# Ranking minibinder variants against batroxstatin-3

The target is the peptidase M12B domain of the zinc metalloproteinase-disintegrin-like batroxstatin-3, from *Bothrops atrox*.

Target sequence: KYIKLVIVADNVMVRKYTHNLIDIRKRIFEIVNILSLIYLSMNINVALVGVDIWTNGDKINVTSAVEPTLASFGTWRERDLLNRKTHDNAQLLTGINLNGDTVGYAYIGSMCMPKQSVGIVQDHGKTYHLVAVTMAHELGHNLGMDHDRDSCTCLANSCIMSATISPSYQFSDCSQNDHLRYLISHTPQCILNEP

Starting binder: MFKLLSAMTKEEWENLTGPEFVKKAFVTEEDYKEFLKKNLKIYIKIYDDADDDEDEEDKKLIKEYIDYLKEALK

Structure prediction before any mutation:
């Protein structure tokens, strides 16, 4: 399975990195490299096929209210990005602080859908590993995975689909089963193609 | 929704960079290098298969990522 991924960096990211687009792309490469490694255990290849950086201002109203921001991003992705680049999923990497203690948000079971194959990931903390784990979590939601339940296990104390961030980089047995059920029920054909 | 509650200290997170992250998270150093080689082949194919009516920025991006992967393999 292959996911053709586009990462979109908002205007707050541009300001945060002092308009140094080389540094933003390097941050994205670091995140995607870890993300791709995480998804290897699911037999999913994540391929970065585009980066869209909003240098001259945001293309949507990016706010700390995650639900309306995600909806606006999905609408823009369908009407603009999907017409310019062939891709399966888009993740908004935002420099803004999302409301509460939230660092990411995504639609569940939405891969290949024009508006809903999207997520939001905050560029939180210093280490790109935490951002990569966050993105793996949101992409996992797009791939039909729910939050882990008490019966879910992996080789660590907690797993990627835990409702809270953890030192584990592994998917639980529940995540694998959720994804298999999603594949059977929805058949997301766009990820069944080779690059 | 994903919320930030760390079960790991800042020092523990700072120690998960590079080869140590690979060992503790998923794979041996050898498996990590094999992943990088496989990933590099995928991006080289994407670059070579891009046709002339594609966005020049996308092809430049893929080349930059190829260079990143080659450096990581050193």

All structures and binding effects described here are computed predictions, not measurements.

## Trial 1: His35 and Ser42

The binder's third helix takes histidine in place of Phe35, which lies against target Ser36, Leu37 and Leu40, and serine in place of Ile42, which touches target Tyr2.

The pair is predicted to be harmless, but with no gain, the starting binder remains the parent sequence. His35 keeps the old packing and hydrogen-bonds to target Ser36 and the Asn33 backbone, perhaps offsetting the contact that Ser42 loses.

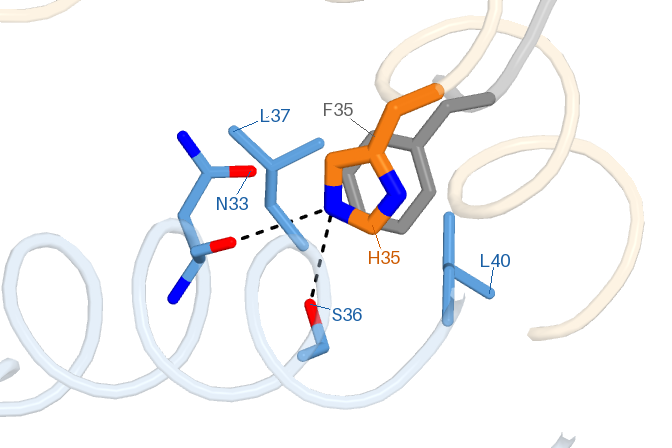
Histidine (orange) in place of Phe35 (gray), with target Asn33, Ser36, Leu37 and Leu40 (blue). Dashes in these pictures mark polar contacts in a single prediction; the description keeps to bonds found in a majority of the models.

## Trial 2: Asp13 and Leu65

Aspartate goes in place of Trp13, a first-helix residue touching target Leu130, Pro167 and Tyr169, and leucine in place of Tyr65, a fourth-helix residue touching target Phe29.

The variant ranks about level and is set aside. The binder shifts, Asp13 hydrogen-bonds to target Thr127 and the Lys126 backbone, and Leu65 meets target Phe29 and Leu48. Polar contacts may compensate for the missing ring.

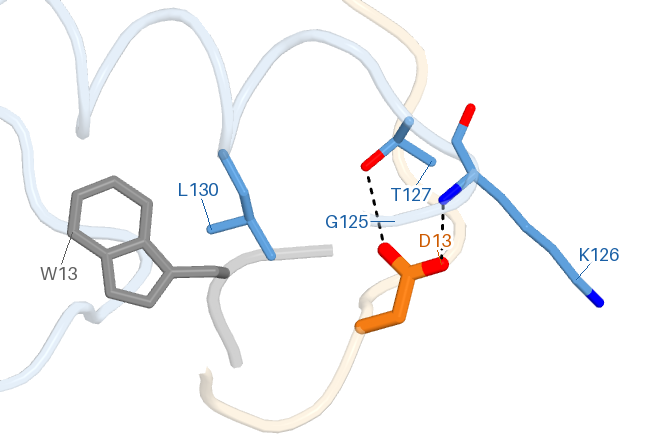
Aspartate in place of Trp13 near target Lys126 and Thr127, with the old binder overlaid on the new pose.

## Trial 3: Glu7 and Tyr62

The binder's opening loop takes glutamate in place of Ala7, which grazes target Ile165. Its fourth helix takes tyrosine in place of Ile62, which grazes target Leu48 and Val49.

This design ranks higher and becomes the parent sequence. Tyr62 rests on target Val49 and hydrogen-bonds to its backbone, while Glu7 finds no lasting partner. That suggests a role for the tyrosine, though neither substitution is tested alone.

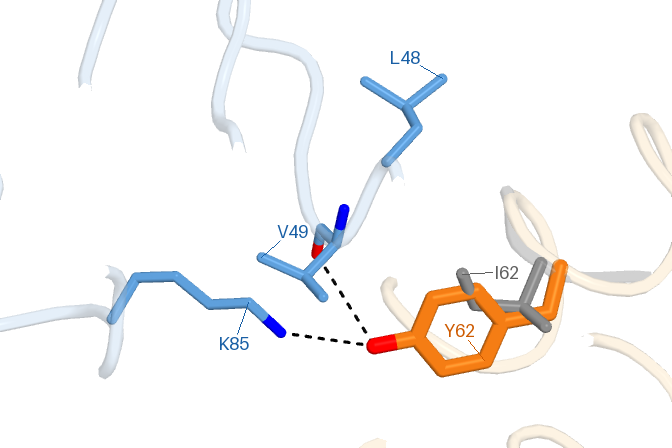
Tyrosine in place of Ile62, with target Leu48, Val49 and Lys85.

## Trial 4: Phe13 and Tyr35

Phenylalanine goes in place of Trp13, now against target Gly125 and Leu130, and tyrosine in place of Phe35, against target Ser36, Leu37 and Leu40.

The variant is predicted to bind worse and is dropped. Phe13 touches target His124, Leu130 and Ile165, while Tyr35 trades packing against target Ser36 for a hydrogen bond to the Asn33 backbone. These contacts do not clearly explain the decline.

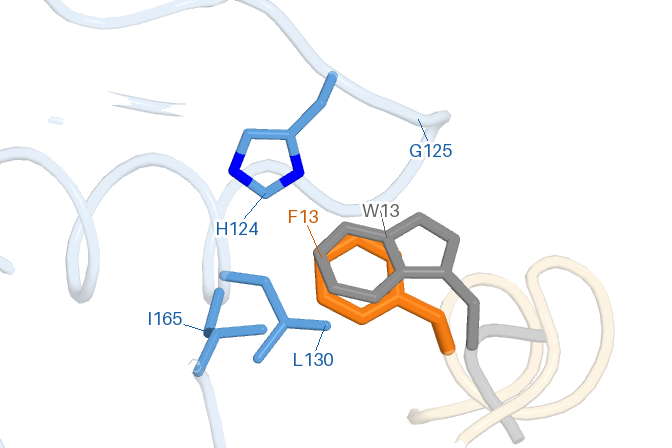
Phenylalanine in place of Trp13, with target His124, Gly125, Leu130 and Ile165.

## Trial 5: Pro6 and Met38

The opening loop takes proline in place of Ser6, which has no stable target contact. The third helix takes methionine in place of Lys38, which brushes target Asn45.

Together they are expected to enhance affinity, and both are kept. In a shifted pose, Pro6 touches target Leu155 and its backbone hydrogen-bonds to target Gln170, while Met38 stays peripheral. Proline restricts backbone motion and may steady the loop's new arrangement.

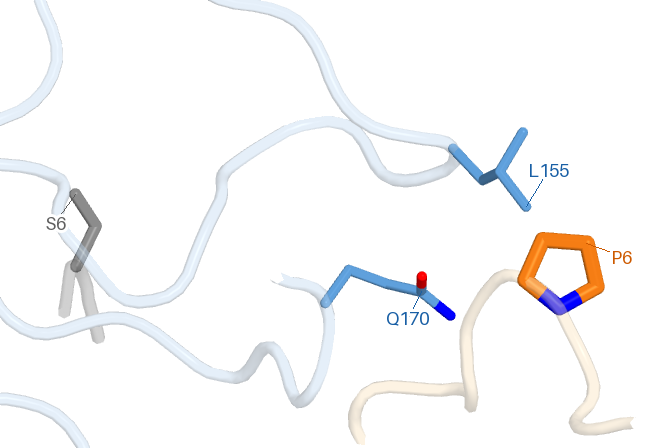
Proline in place of Ser6 near target Leu155 and Gln170, with the old binder overlaid on the new pose.

## Trial 6: Leu65 and Tyr69

The fourth helix takes leucine in place of Tyr65, which leans on target Phe29, and tyrosine in place of Leu69, which just reaches target Asn33.

Predicted binding is about the same, so the parent sequence stands. Leu65 adds contact with target Leu48, and Tyr69 hydrogen-bonds to target Asn33. Their effects may be small or may cancel.

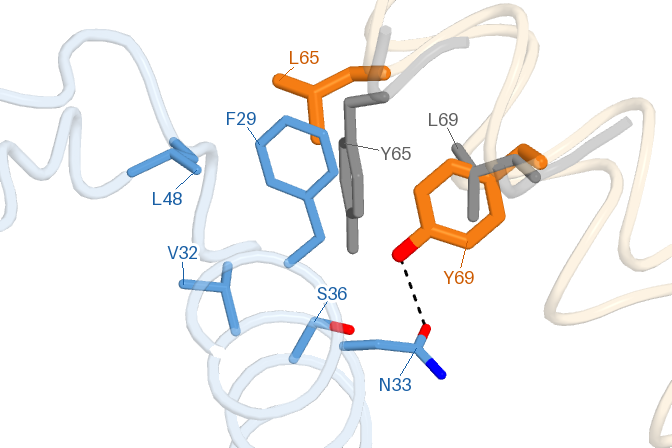
Leucine in place of Tyr65 and tyrosine in place of Leu69, with target Phe29, Asn33 and Leu48.

## Trial 7: Gln39 and Tyr69

Tyrosine in place of Leu69, near target Asn33, now comes with glutamine in place of Asn39, a third-helix residue that skims target Ser36.

The combination ranks better and becomes the parent sequence. Gln39 hydrogen-bonds to target Ser36, and Tyr69 to target Asn33. Longer side chains plausibly bridge the gap to this target helix, although their separate contributions are unresolved.

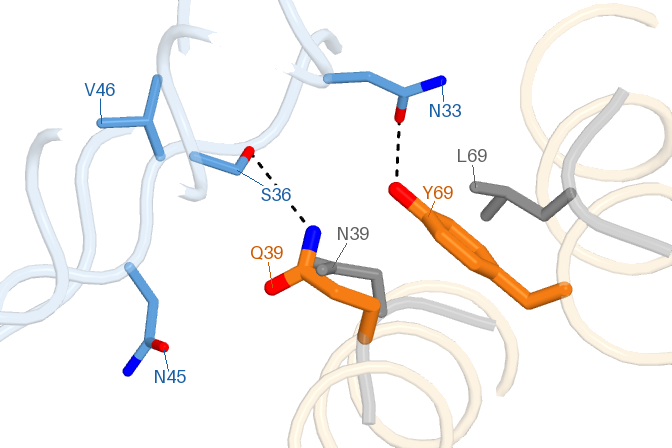
Glutamine in place of Asn39 and tyrosine in place of Leu69, with target Asn33 and Ser36.

## Trial 8: Val46 and Phe49

The third helix takes valine in place of Ile46, which contacts target Val49 and Pro195, and phenylalanine in place of Asp49, which grazes that proline.

The result ranks lower and is discarded. Val46 no longer reaches target Pro195, and binder Phe49 hardly engages it. Lost packing or an exposed hydrophobic ring could be responsible.

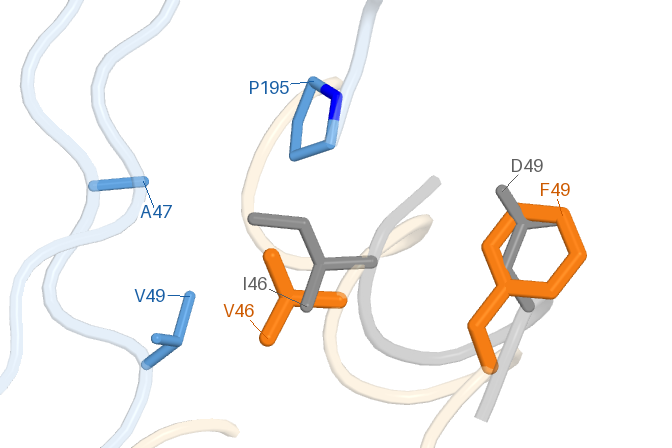
Valine in place of Ile46 and phenylalanine in place of Asp49, with target Val49 and Pro195.

## Trial 9: Phe13 and Leu46

Phenylalanine goes in place of Trp13, now nestled among target His129, Val133, Pro167, Ser168 and Tyr169. Leucine goes in place of Ile46, beside target Val49 and Pro195.

The pair is predicted to be harmful, and neither is kept. Leu46 preserves its neighbors, but Phe13 loses target Tyr169 while gaining Leu130. The smaller ring may fill this site less well.

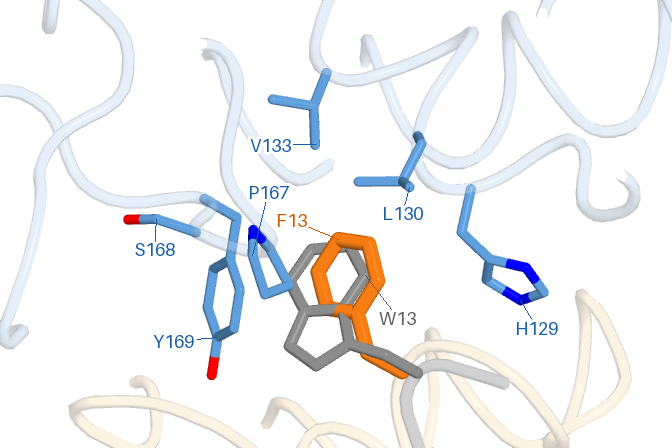
Phenylalanine in place of Trp13, with target His129, Leu130, Pro167 and Tyr169.

## Trial 10: Ile62 and Phe65

Isoleucine returns in place of Tyr62, and phenylalanine goes in place of Tyr65. These tyrosines hydrogen-bond to the target backbone at Val49 and Phe29, respectively.

The ranking hardly moves, and the parent sequence stays. Both bonds disappear, but packing persists and Phe65 adds target Val32, suggesting that the hydroxyls are dispensable here.

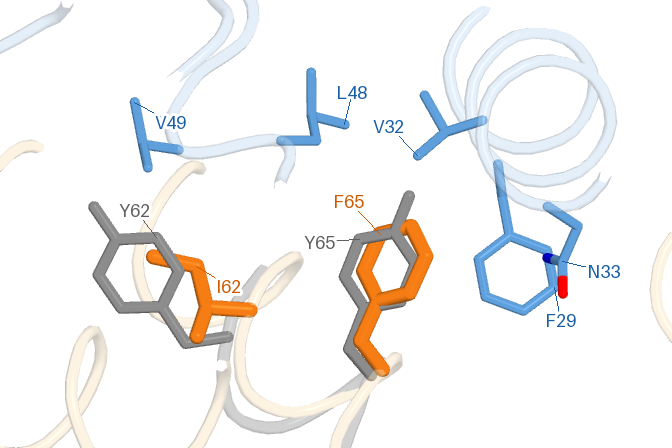
Isoleucine in place of Tyr62 and phenylalanine in place of Tyr65, with target Phe29, Val32 and Val49.

## Trial 11: Val7 and Phe8

The opening loop takes valine in place of Glu7, which touches target Ala156 and hydrogen-bonds to Asn157, and phenylalanine in place of Met8, which touches target Tyr169.

These substitutions are expected to reduce affinity and are left behind. The packing partners remain, but valine's side chain cannot hydrogen-bond. Branched or bulky residues may fit this loop less well than flexible ones.

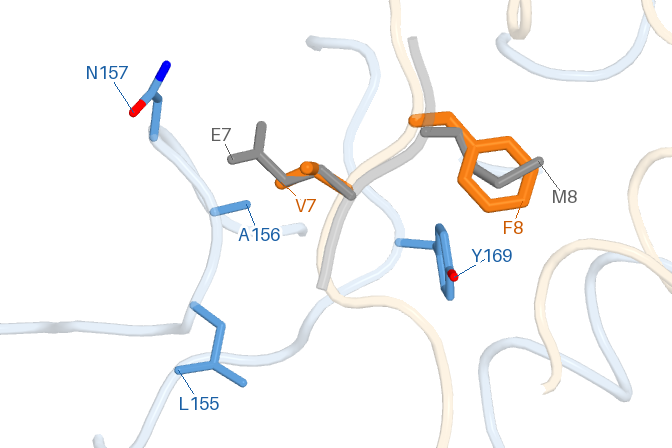
Valine in place of Glu7 and phenylalanine in place of Met8, with target Ala156, Asn157 and Tyr169.

## Trial 12: Ala7 and Asp13

Alanine returns in place of Glu7, beside target Ala156 and Asn157. Aspartate goes in place of Trp13, between target His129 and the Pro167 loop.

The predicted effect is neutral, leaving the parent sequence unchanged. Ala7 gives up the bond to target Asn157, while Asp13 hydrogen-bonds to target Thr127 and His129. Again, polar contacts seem able to replace tryptophan's packing.

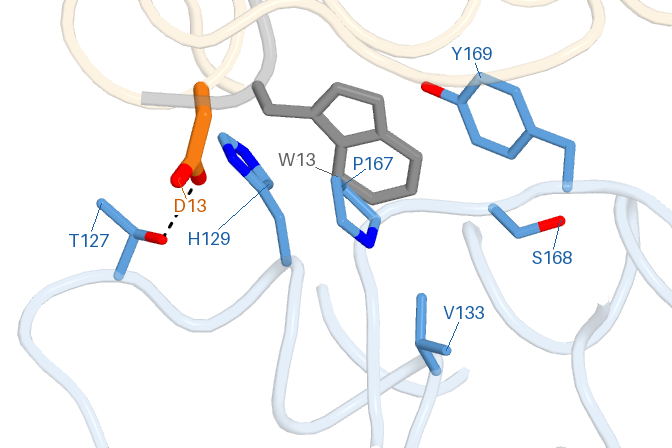
Aspartate in place of Trp13, with target Thr127, His129 and Pro167.

## Trial 13: Phe13 and Leu65

Phenylalanine goes in place of Trp13, whose contacts include target His129 and Tyr169, and leucine in place of Tyr65, against target Phe29 and Leu48.

This variant probably ranks worse and is not adopted. Phe13 again misses target Tyr169, and Leu65 keeps its packing without the bond to target Phe29. Suspicion falls on Phe13, since Leu65 appears in neutral pairs, but it is never isolated.

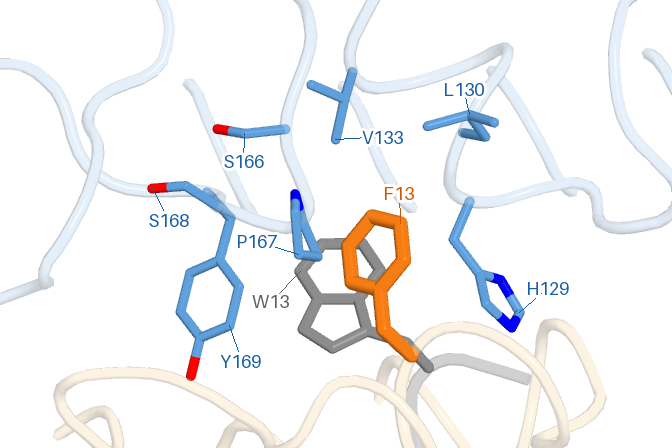
Phenylalanine in place of Trp13, with target His129, Val133 and Tyr169.

## Trial 14: Leu25 and Thr39

Leucine goes in place of Ala25, a second-helix residue against target Leu37 and Tyr169, and threonine in place of Gln39, which hydrogen-bonds to target Ser36.

The design is predicted to bind far worse and is rejected. Leu25 keeps the same neighbors but may crowd them, while Thr39 loses steady contact, probably because it is too short.

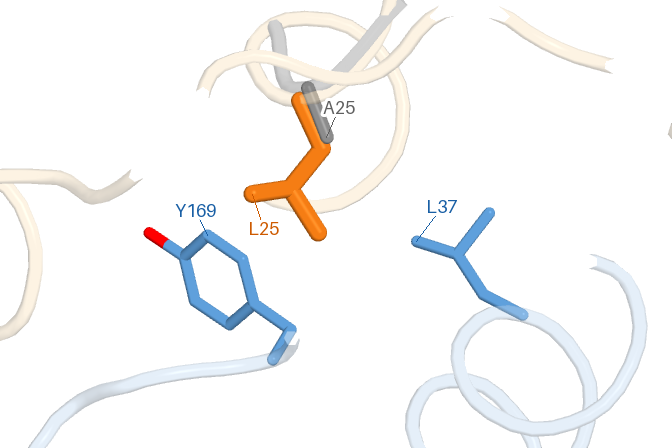
Leucine in place of Ala25, with target Leu37 and Tyr169.

## What the predictions favor

The best design comes from trial 7 and ranks far higher than the start, carrying Pro6, Glu7, Met38, Gln39, Tyr62 and Tyr69.

Final binder: MFKLLPEMTKEEWENLTGPEFVKKAFVTEEDYKEFLKMQLKIYIKIYDDADDDEDEEDKKLYKEYIDYYKEALK

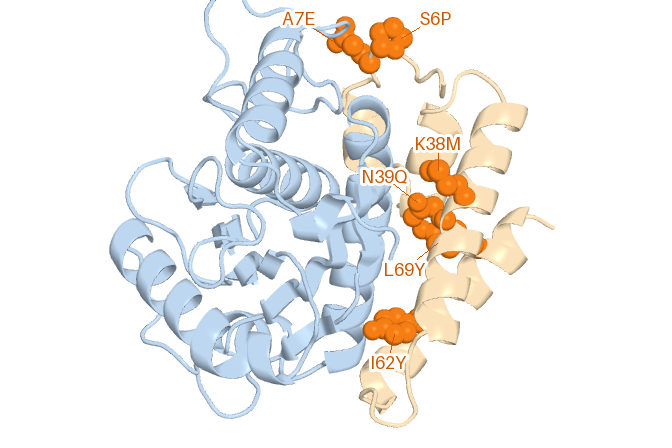
The final complex, with the target pale blue, the binder pale orange and substituted side chains as orange spheres.

The predictions favor hydrophobic packing edged with hydrogen bonds. That means a ring at binder position 35 against target Leu37 and Leu40, isoleucine at 46 reaching target Pro195, and sizable hydrophobic or aromatic residues at 62 and 65 over target Val49 and Phe29. Long polar side chains at binder positions 39 and 69 reach target Ser36 and Asn33, while proline at 6 suits the opening loop. Near target His129, binder position 13 accepts tryptophan or aspartate.

The cautions all come from paired substitutions. In the binder, the predictions disfavor phenylalanine at 13, valine at 7 with phenylalanine at 8, valine at 46 with phenylalanine at 49, and especially a larger residue at 25 combined with a shorter one at 39.